Side-chain swaps in a nanobody against Acetobacteraceae phosphomannomutase

Target, a phosphomannomutase from Acetobacteraceae (possibly one domain of it): MVEMKDVLRSQKKKEILLIGFDGLDEVGKRLAAAFEGKKQEPRHTFITLDLMWRTLTPRRQELLQVMSGRKPMSIRGLSKLIGRDVKATHGDVQVLLAAGLLEKIGDKVVFPYDGFHVDYELKAVA

Starting nanobody: EVQVVESGGGLVQPGGSLRLSCAASGFSDTFRYAFIGWYRQAPGNQHERVAIIGPDGSTEYPDSVKGRFTISRDNAKNTGYLQMNSLKSEDTAVYYCATLIKTSRGVAKDYWGQGTQVTVSS

This is the structural model for those sequences.
């Protein structure tokens, strides 16, 4: 018999990075919640949707996916793992480091999350 | 370490003006990417956002202060401002500056000042 606690145990301790872009109202609500001491999930926001899409290209999202849940690794190791040119991989890593989506640990890089969720809402222009 | 400190509060008569400053320290060159918000809280009330400005210069105000309050920023001085005109007794509150910036870990962090008192009374 497979019990629900066995399924949930395999998912325990997962940390998913929330990625999006926030307008002024969303940022204002986040700041207000922090003032009230409310705990907030880890979140990475871009200033604009355009900046988000220029940073989170399909190739870079695949790179983040491959790095998710793994220990820090070298750029050459990452290049081999994803089967891509080392110079191109280095360029993508540099963009992701500059955006703050990757962390550098010594001469290695890490995505310190078990995955990510991209979410945003576009409302009609009033 | 990162800190924000408000200044410019005080006692003013109705119809008067004040300019609040929000000085940020401990930021390297990342302040230009921050969102800056002003919040106020009167005794016994919940806090209220009165202005917010993005790194692109966009702004938003609630109806209660629109046309009277103006938020601005000077990225060279790592400072935000709130110009408050046509002040009313209802504007009496402690005013707080808040910022949201990215850290080296790529997660946005919020920083709040300790507040500055604004009192509007005759």
């Amino acid at each position: 018999m497979v019990e629900m606690k066995d399924v949930l145990r395999s998912q325990k301790k997962k940390e998913i990075l929330l990625i999006g872009f926030d307008g002024l109202d969303e940022v204002g609500k986040r700041l207000a919640a922090a003032f009230e001491g409310k705990k907030q999930e880890p979140r990475h926001t871009f200033i604009t949707l355009d900046l988000m899409w220029r940073t989170l290209t399909p190739r870079r999202q695949e790179l983040l996916q491959v790095m998710s849940g793994r220990k820090p690794m070298s750029i050459r190791g990452l290049s081999k793992l994803i089967g891509r040119d080392v110079k191109a991989t280095h360029g993508d890593v540099q963009v992701l480091l500059a955006a703050g989506l990757l962390e550098k640990i010594g001469d290695k890089v890490v995505f310190p999350y078990d995955g990510f969720h991209v979410d945003y809402e576009l409302k009609a222009v009033a | 370490e990162v800190q924000v400190v408000e200044s410019g509060g005080g006692l003013v008569q109705p119809g008067g003006s004040l300019r609040l400053s929000c000085a940020a320290s401990g930021f390297s060159d990342t302040f230009r990417y921050a969102f800056i918000g002003w919040y106020r809280q009167a005794p016994g009330n919940q806090h209220e956002r009165v202005a917010i400005i993005g790194p692109d210069g966009s702004t938003e105000y609630p109806d209660s202060v629109k046309g009277r309050f103006t938020i601005s920023r000077d990225n060279a001085k790592n400072t935000g401002y709130l110009q408050m005109n046509s002040l009313k007794s209802e504007d009496t509150a402690v005013y707080y500056c808040a910022t949201l910036i990215k850290t080296s870990r790529g997660v946005a962090k919020d920083y709040w000042g300790q507040g500055t008192q604004v009192t509007v009374s005759s």

The site centers on a target helix presenting hydrophobic L24, V27, L31 and F35 beside charged D25 and R30, with a strand nearby at R43 to T45. Nanobody F35 and I52 cover target L24 and V27, framework residues Y39, H47, R49, Y96 and W112 line the helix, and CDR3 reaches the strand. Numbering is sequential along each chain, and residues belong to the nanobody unless labeled as the target's.

All structures and effects here are computed predictions, and none has been checked by experiment. Each mutant is compared with the parent, meaning the best design so far.

F35L with S58M is predicted to be very harmful. In the parent, F35 in CDR1 rests on target L24 and V27, while S58 in CDR2 grazes target L24. The mutant cannot be placed reliably, so its contacts offer no explanation, and both swaps are dropped.

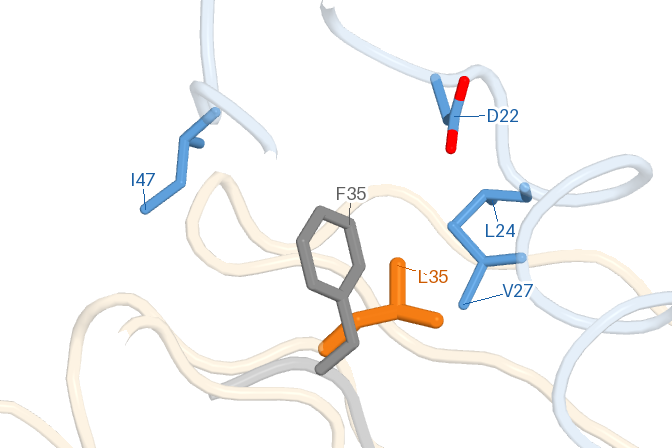
F35L near target D22, L24, V27 and I47, with the old side chain gray, the new one orange and target residues blue. These views use one predicted model apiece and draw its polar contacts as dashes; the text goes by what most predictions agree on, which may be fewer bonds.

G54P alone sends computed binding sharply down and is discarded. The CDR2 glycine lies at the edge of target L24, and the proline version has no trustworthy bound position. The loop may need glycine's backbone freedom or its small size.

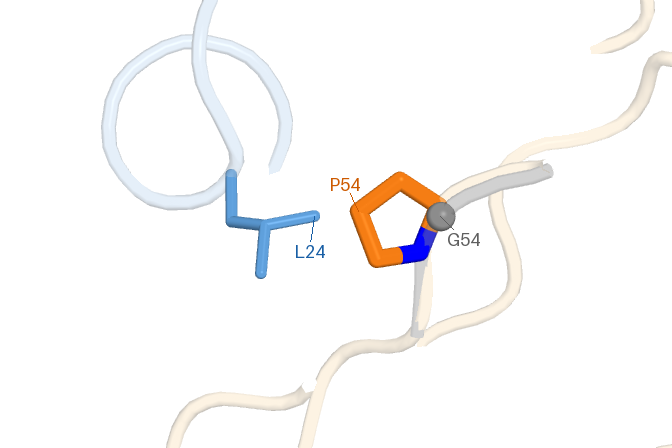
G54P beside target L24, overlaid on the parent's pose.

L100D with K102L, both in CDR3, is predicted to be very helpful. L100 lay against target V27, R30 and L31, whereas the aspartate only brushes target V27, L31 and T45. Position 102 leaves target H44 for light contact with target L17, R43 and Y113. The nanobody shifts, bringing Y33 onto target A98 and A99 and F35 onto target T45. The gain may come from this new seating, though neither swap can be credited alone. This mutant becomes the parent.

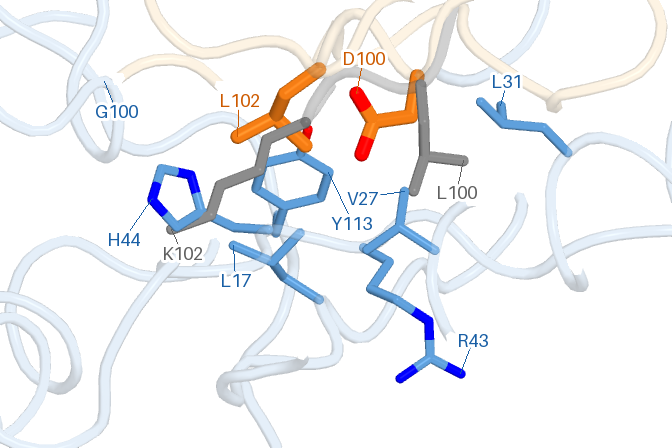
L100D and K102L among target V27, L31, R43, H44 and Y113, with the old binder overlaid on the new pose.

With Y33E, D56F and S104F, computed binding falls steeply. Y33 covered target A98 to G100, but the glutamate only skims target I47. F104 takes up target A98, and position 56 stays on target I47. The pose moves and F35 loses target T45 and I47, which may outweigh a new salt bridge from D100 to target R30. The parent stays.

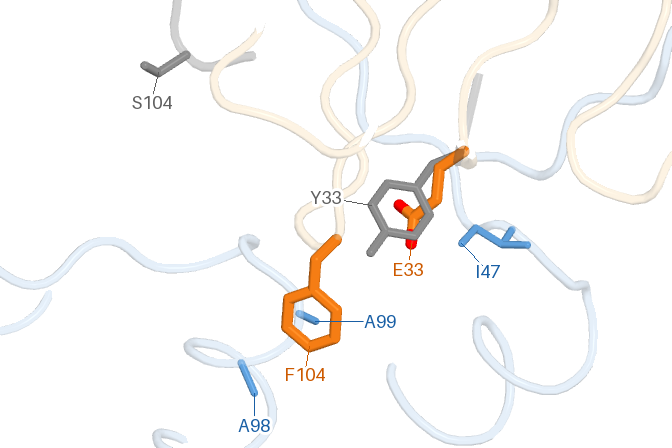
S104F and Y33E near target I47, A98 and A99, with the old binder overlaid on the new pose.

G54D, S58V and R105T together are predicted to do great harm and are dropped. G54 and S58 sat at the margin of target L24, and R105 had no stable partner. No dependable pose emerges, an echo of G54P that casts suspicion on losing the glycine.

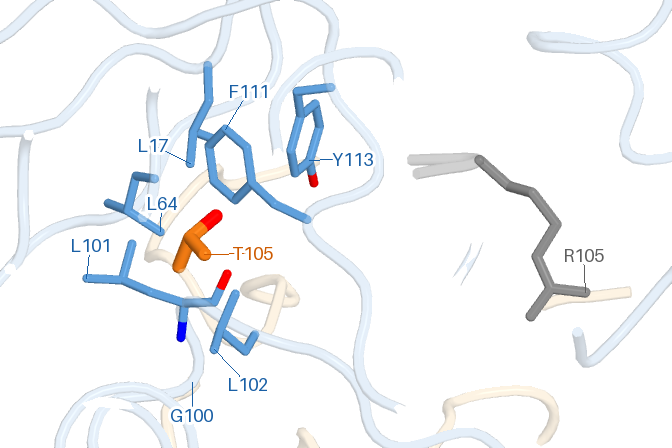
R105T near target L17, G100 and Y113, overlaid on the parent's pose.

F35N with S104K lowers computed binding. The phenyl ring spanned target L24, V27, T45 and I47, and the small, polar asparagine keeps only target V27. Position 104 trades a faint contact with target Y113 for one with target E103. CDR3 gains contacts as the pose shifts, but apparently too little to replace the hydrophobic cover. Neither swap is kept.

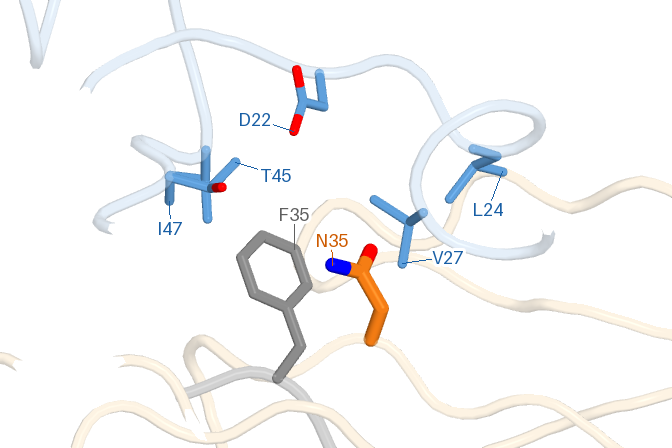
F35N with target L24, V27, T45 and I47.

Computed binding goes far down with S58Y, T59V and L102I, so the parent stands. Positions 58 and 59 remain marginal to target L24, I102 settles against target R43 and H44, and D100 pairs with target R30. These contacts do not explain the loss.

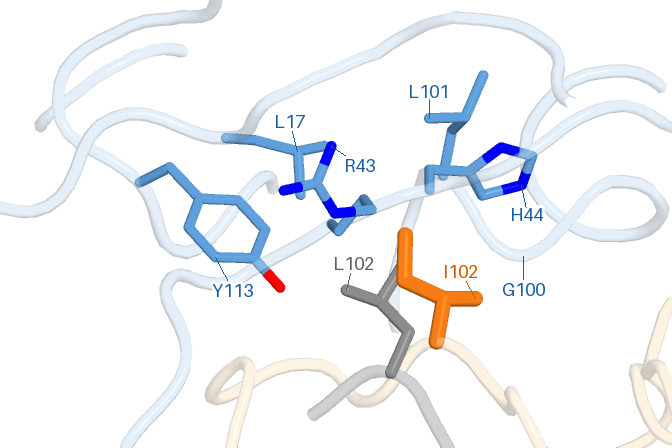
L102I near target L17, R43, H44 and Y113.

F35L with S58M, now on the current parent, is again predicted to be very harmful and is dropped. F35 here reaches both helix and strand, while S58 is peripheral. The mutant has no reliable placement. Leucine may be a poor substitute for the broad ring, but the methionine could also be responsible.

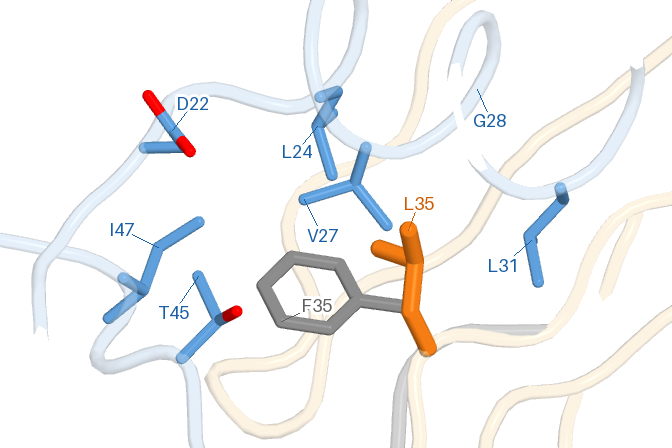
F35L near target L24, V27, T45 and I47, overlaid on the parent's pose.

D29K with S104E is predicted to be harmless, with no real gain. K29 picks up glancing contact with target G100 and E103, and position 104 loses its slight touch on target Y113. Both seem too peripheral in this pose for the charges to matter, and the parent is unchanged.

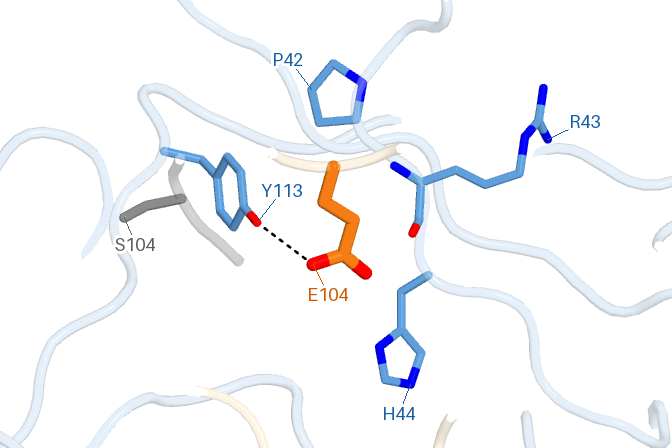
S104E near target P42, R43, H44 and Y113, with the old binder overlaid on the new pose.

S58Y, T103V and R105K bring computed binding down and are not kept. Y58 still only grazes target L24, while positions 103 and 105, previously without steady partners, brush target Q40 and Y113 respectively. Such faint changes leave the cause unclear.

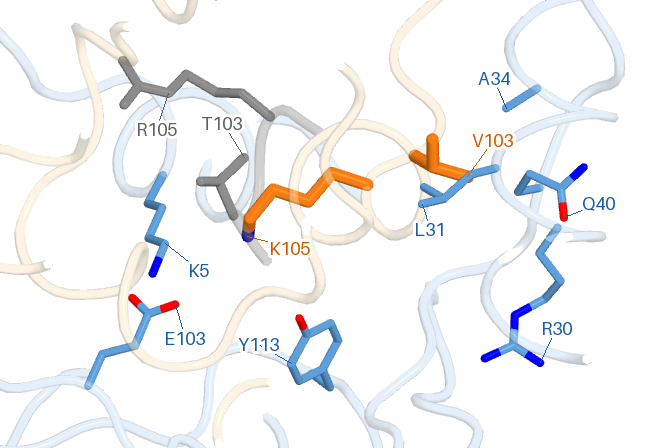
R105K and T103V with target Q40, E103 and Y113, the old binder overlaid on the new pose.

A108F, K109L and D110P in CDR3 raise computed binding. A108 leaned on target Q40, whereas F108 lies against target H44 and T45 and makes backbone hydrogen bonds with target R30 and R43. Position 109 lets go of target A34, and P110 meets it where D110 had no steady contact. In the shifted pose, D100 and R105 form salt bridges with target R30 and E15 respectively, and H47 hydrogen-bonds to target E36. An aromatic ring and a stiffening proline plausibly hold the loop along the strand, although their effects are not separated. All three swaps pass into the new parent.

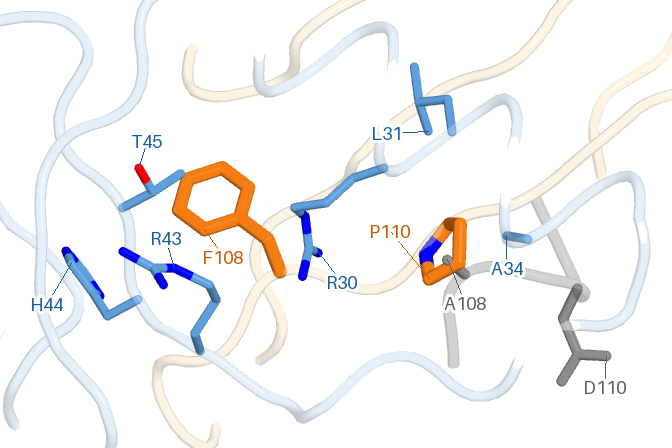
A108F and D110P with target R30, A34 and R43 to T45, the old binder overlaid on the new pose.

I52W with D56Y is predicted to be strongly harmful. Tryptophan keeps target L24 and V27 and adds target G28, and position 56 remains on target I47. However, R49 loses target G28 and E60 loses target L24, suggesting that the bulky indole crowds its neighbors off the helix. The parent is retained.

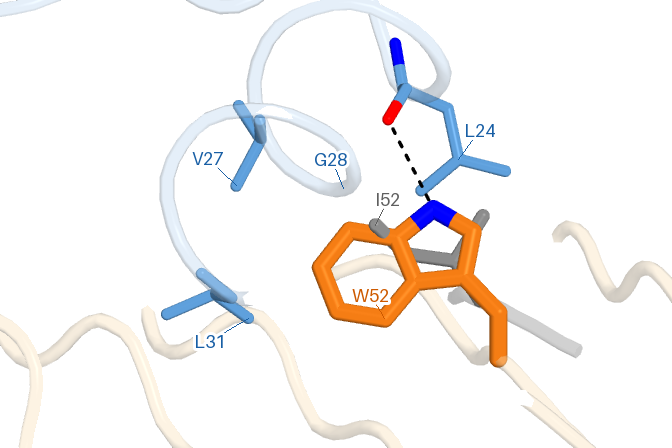
I52W against target L24, V27, G28 and L31.

Y33F leaves computed binding about level and is not adopted. The tyrosine's hydrogen bond to the backbone of target A98 gives way to ring contact with target A98 to G100, so that bond appears replaceable.

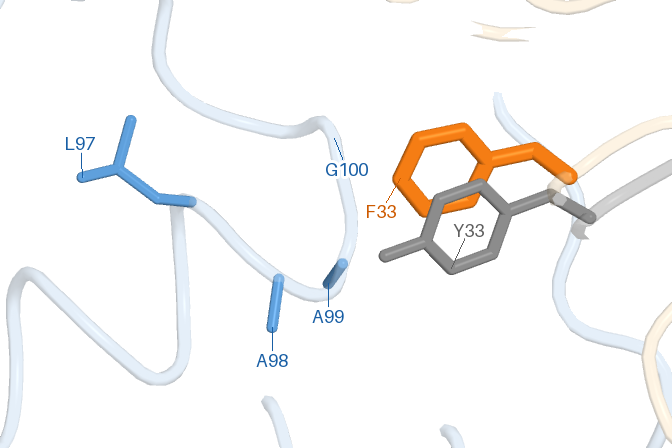
Y33F beside target L97 to G100.

F35V, T99W and D100L are predicted to be harmful as a set. Valine holds only target V27 out of the ring's patch, and W99, like the threonine, hardly reaches target L31. L100 lies on target V27 and L31 but cannot make the salt bridge to target R30. Losing either the ring or the charge could account for the drop, and the parent stays.

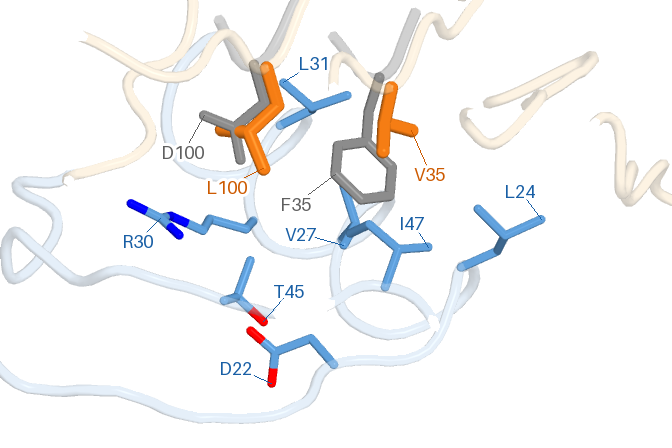
F35V and D100L among target V27, R30, L31, T45 and I47.

With Y33L alone, computed binding goes up. Leucine gives up the hydrogen bond to the backbone of target A98 and touches that stretch only lightly, but R32 takes over the bond. D100 adds a salt bridge to target R43 while leaving target L31, and L102 reaches target G100. The smaller side chain may let its neighbors settle closer. This mutant becomes the parent.

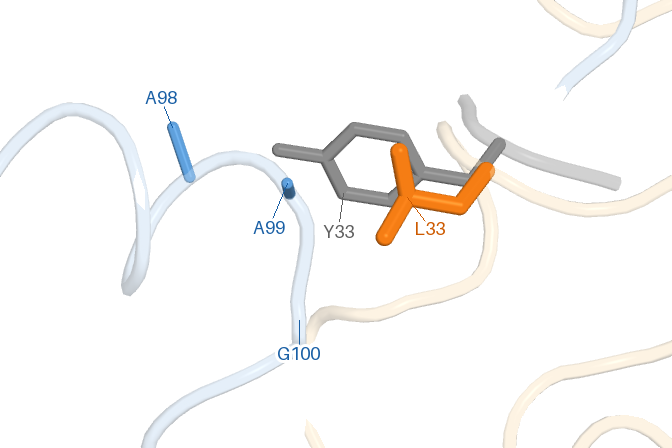
Y33L beside target A98, A99 and G100.

L33Y, G54Y and D100W cut computed binding severely and are dropped. They undo the leucine swap, put bulk at the glycine beside target L24, and remove the charge that paired with target R30 and R43. Without a credible pose, the damage cannot be apportioned.

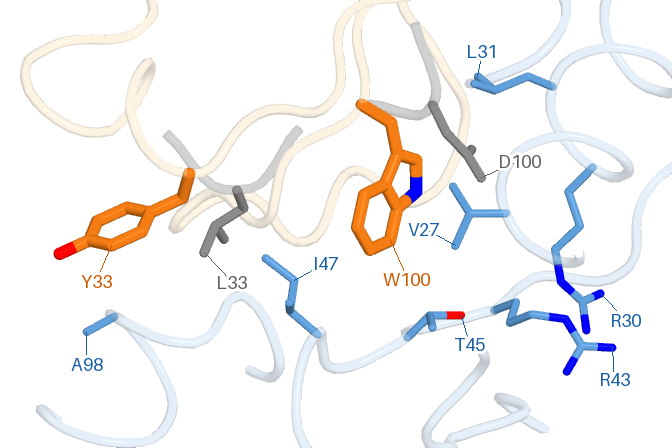
D100W and L33Y with target V27, R30, R43 and A98.

The best design carries Y33L, L100D, K102L, A108F, K109L and D110P. Its interface is modelled with confidence, and it is predicted to bind far better than the start.

Final nanobody: EVQVVESGGGLVQPGGSLRLSCAASGFSDTFRLAFIGWYRQAPGNQHERVAIIGPDGSTEYPDSVKGRFTISRDNAKNTGYLQMNSLKSEDTAVYYCATDILTSRGVFLPYWGQGTQVTVSS

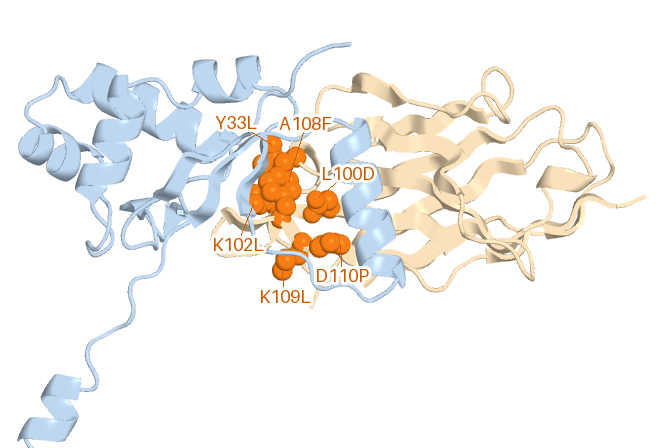
The final complex, with the target pale blue, the nanobody pale orange and side chains that differ from the start as orange spheres.

The predictions favor well-fitted hydrophobic cover for the target helix: an aromatic F35 and a medium-sized I52 over target L24 and V27, with Y39, H47, Y96 and W112 around target L31 to F35 and R49 paired with target D25. Those framework residues were never varied. In CDR3 they favor an acidic residue at 100 facing target R30 and R43, together with L102, an aromatic 108 along the strand and P110, all of which arrived in groups. R105 supplies a positive partner for target E15. At 33, leucine is preferred to an aromatic ring, the only gain traced to a single swap.

The predictions argue against replacing G54, shrinking F35, or adding bulk at 52, 56 and 58, though only G54P was tested alone. A new salt bridge is not enough by itself, since D100 also reaches target R30 in several mutants whose computed binding falls.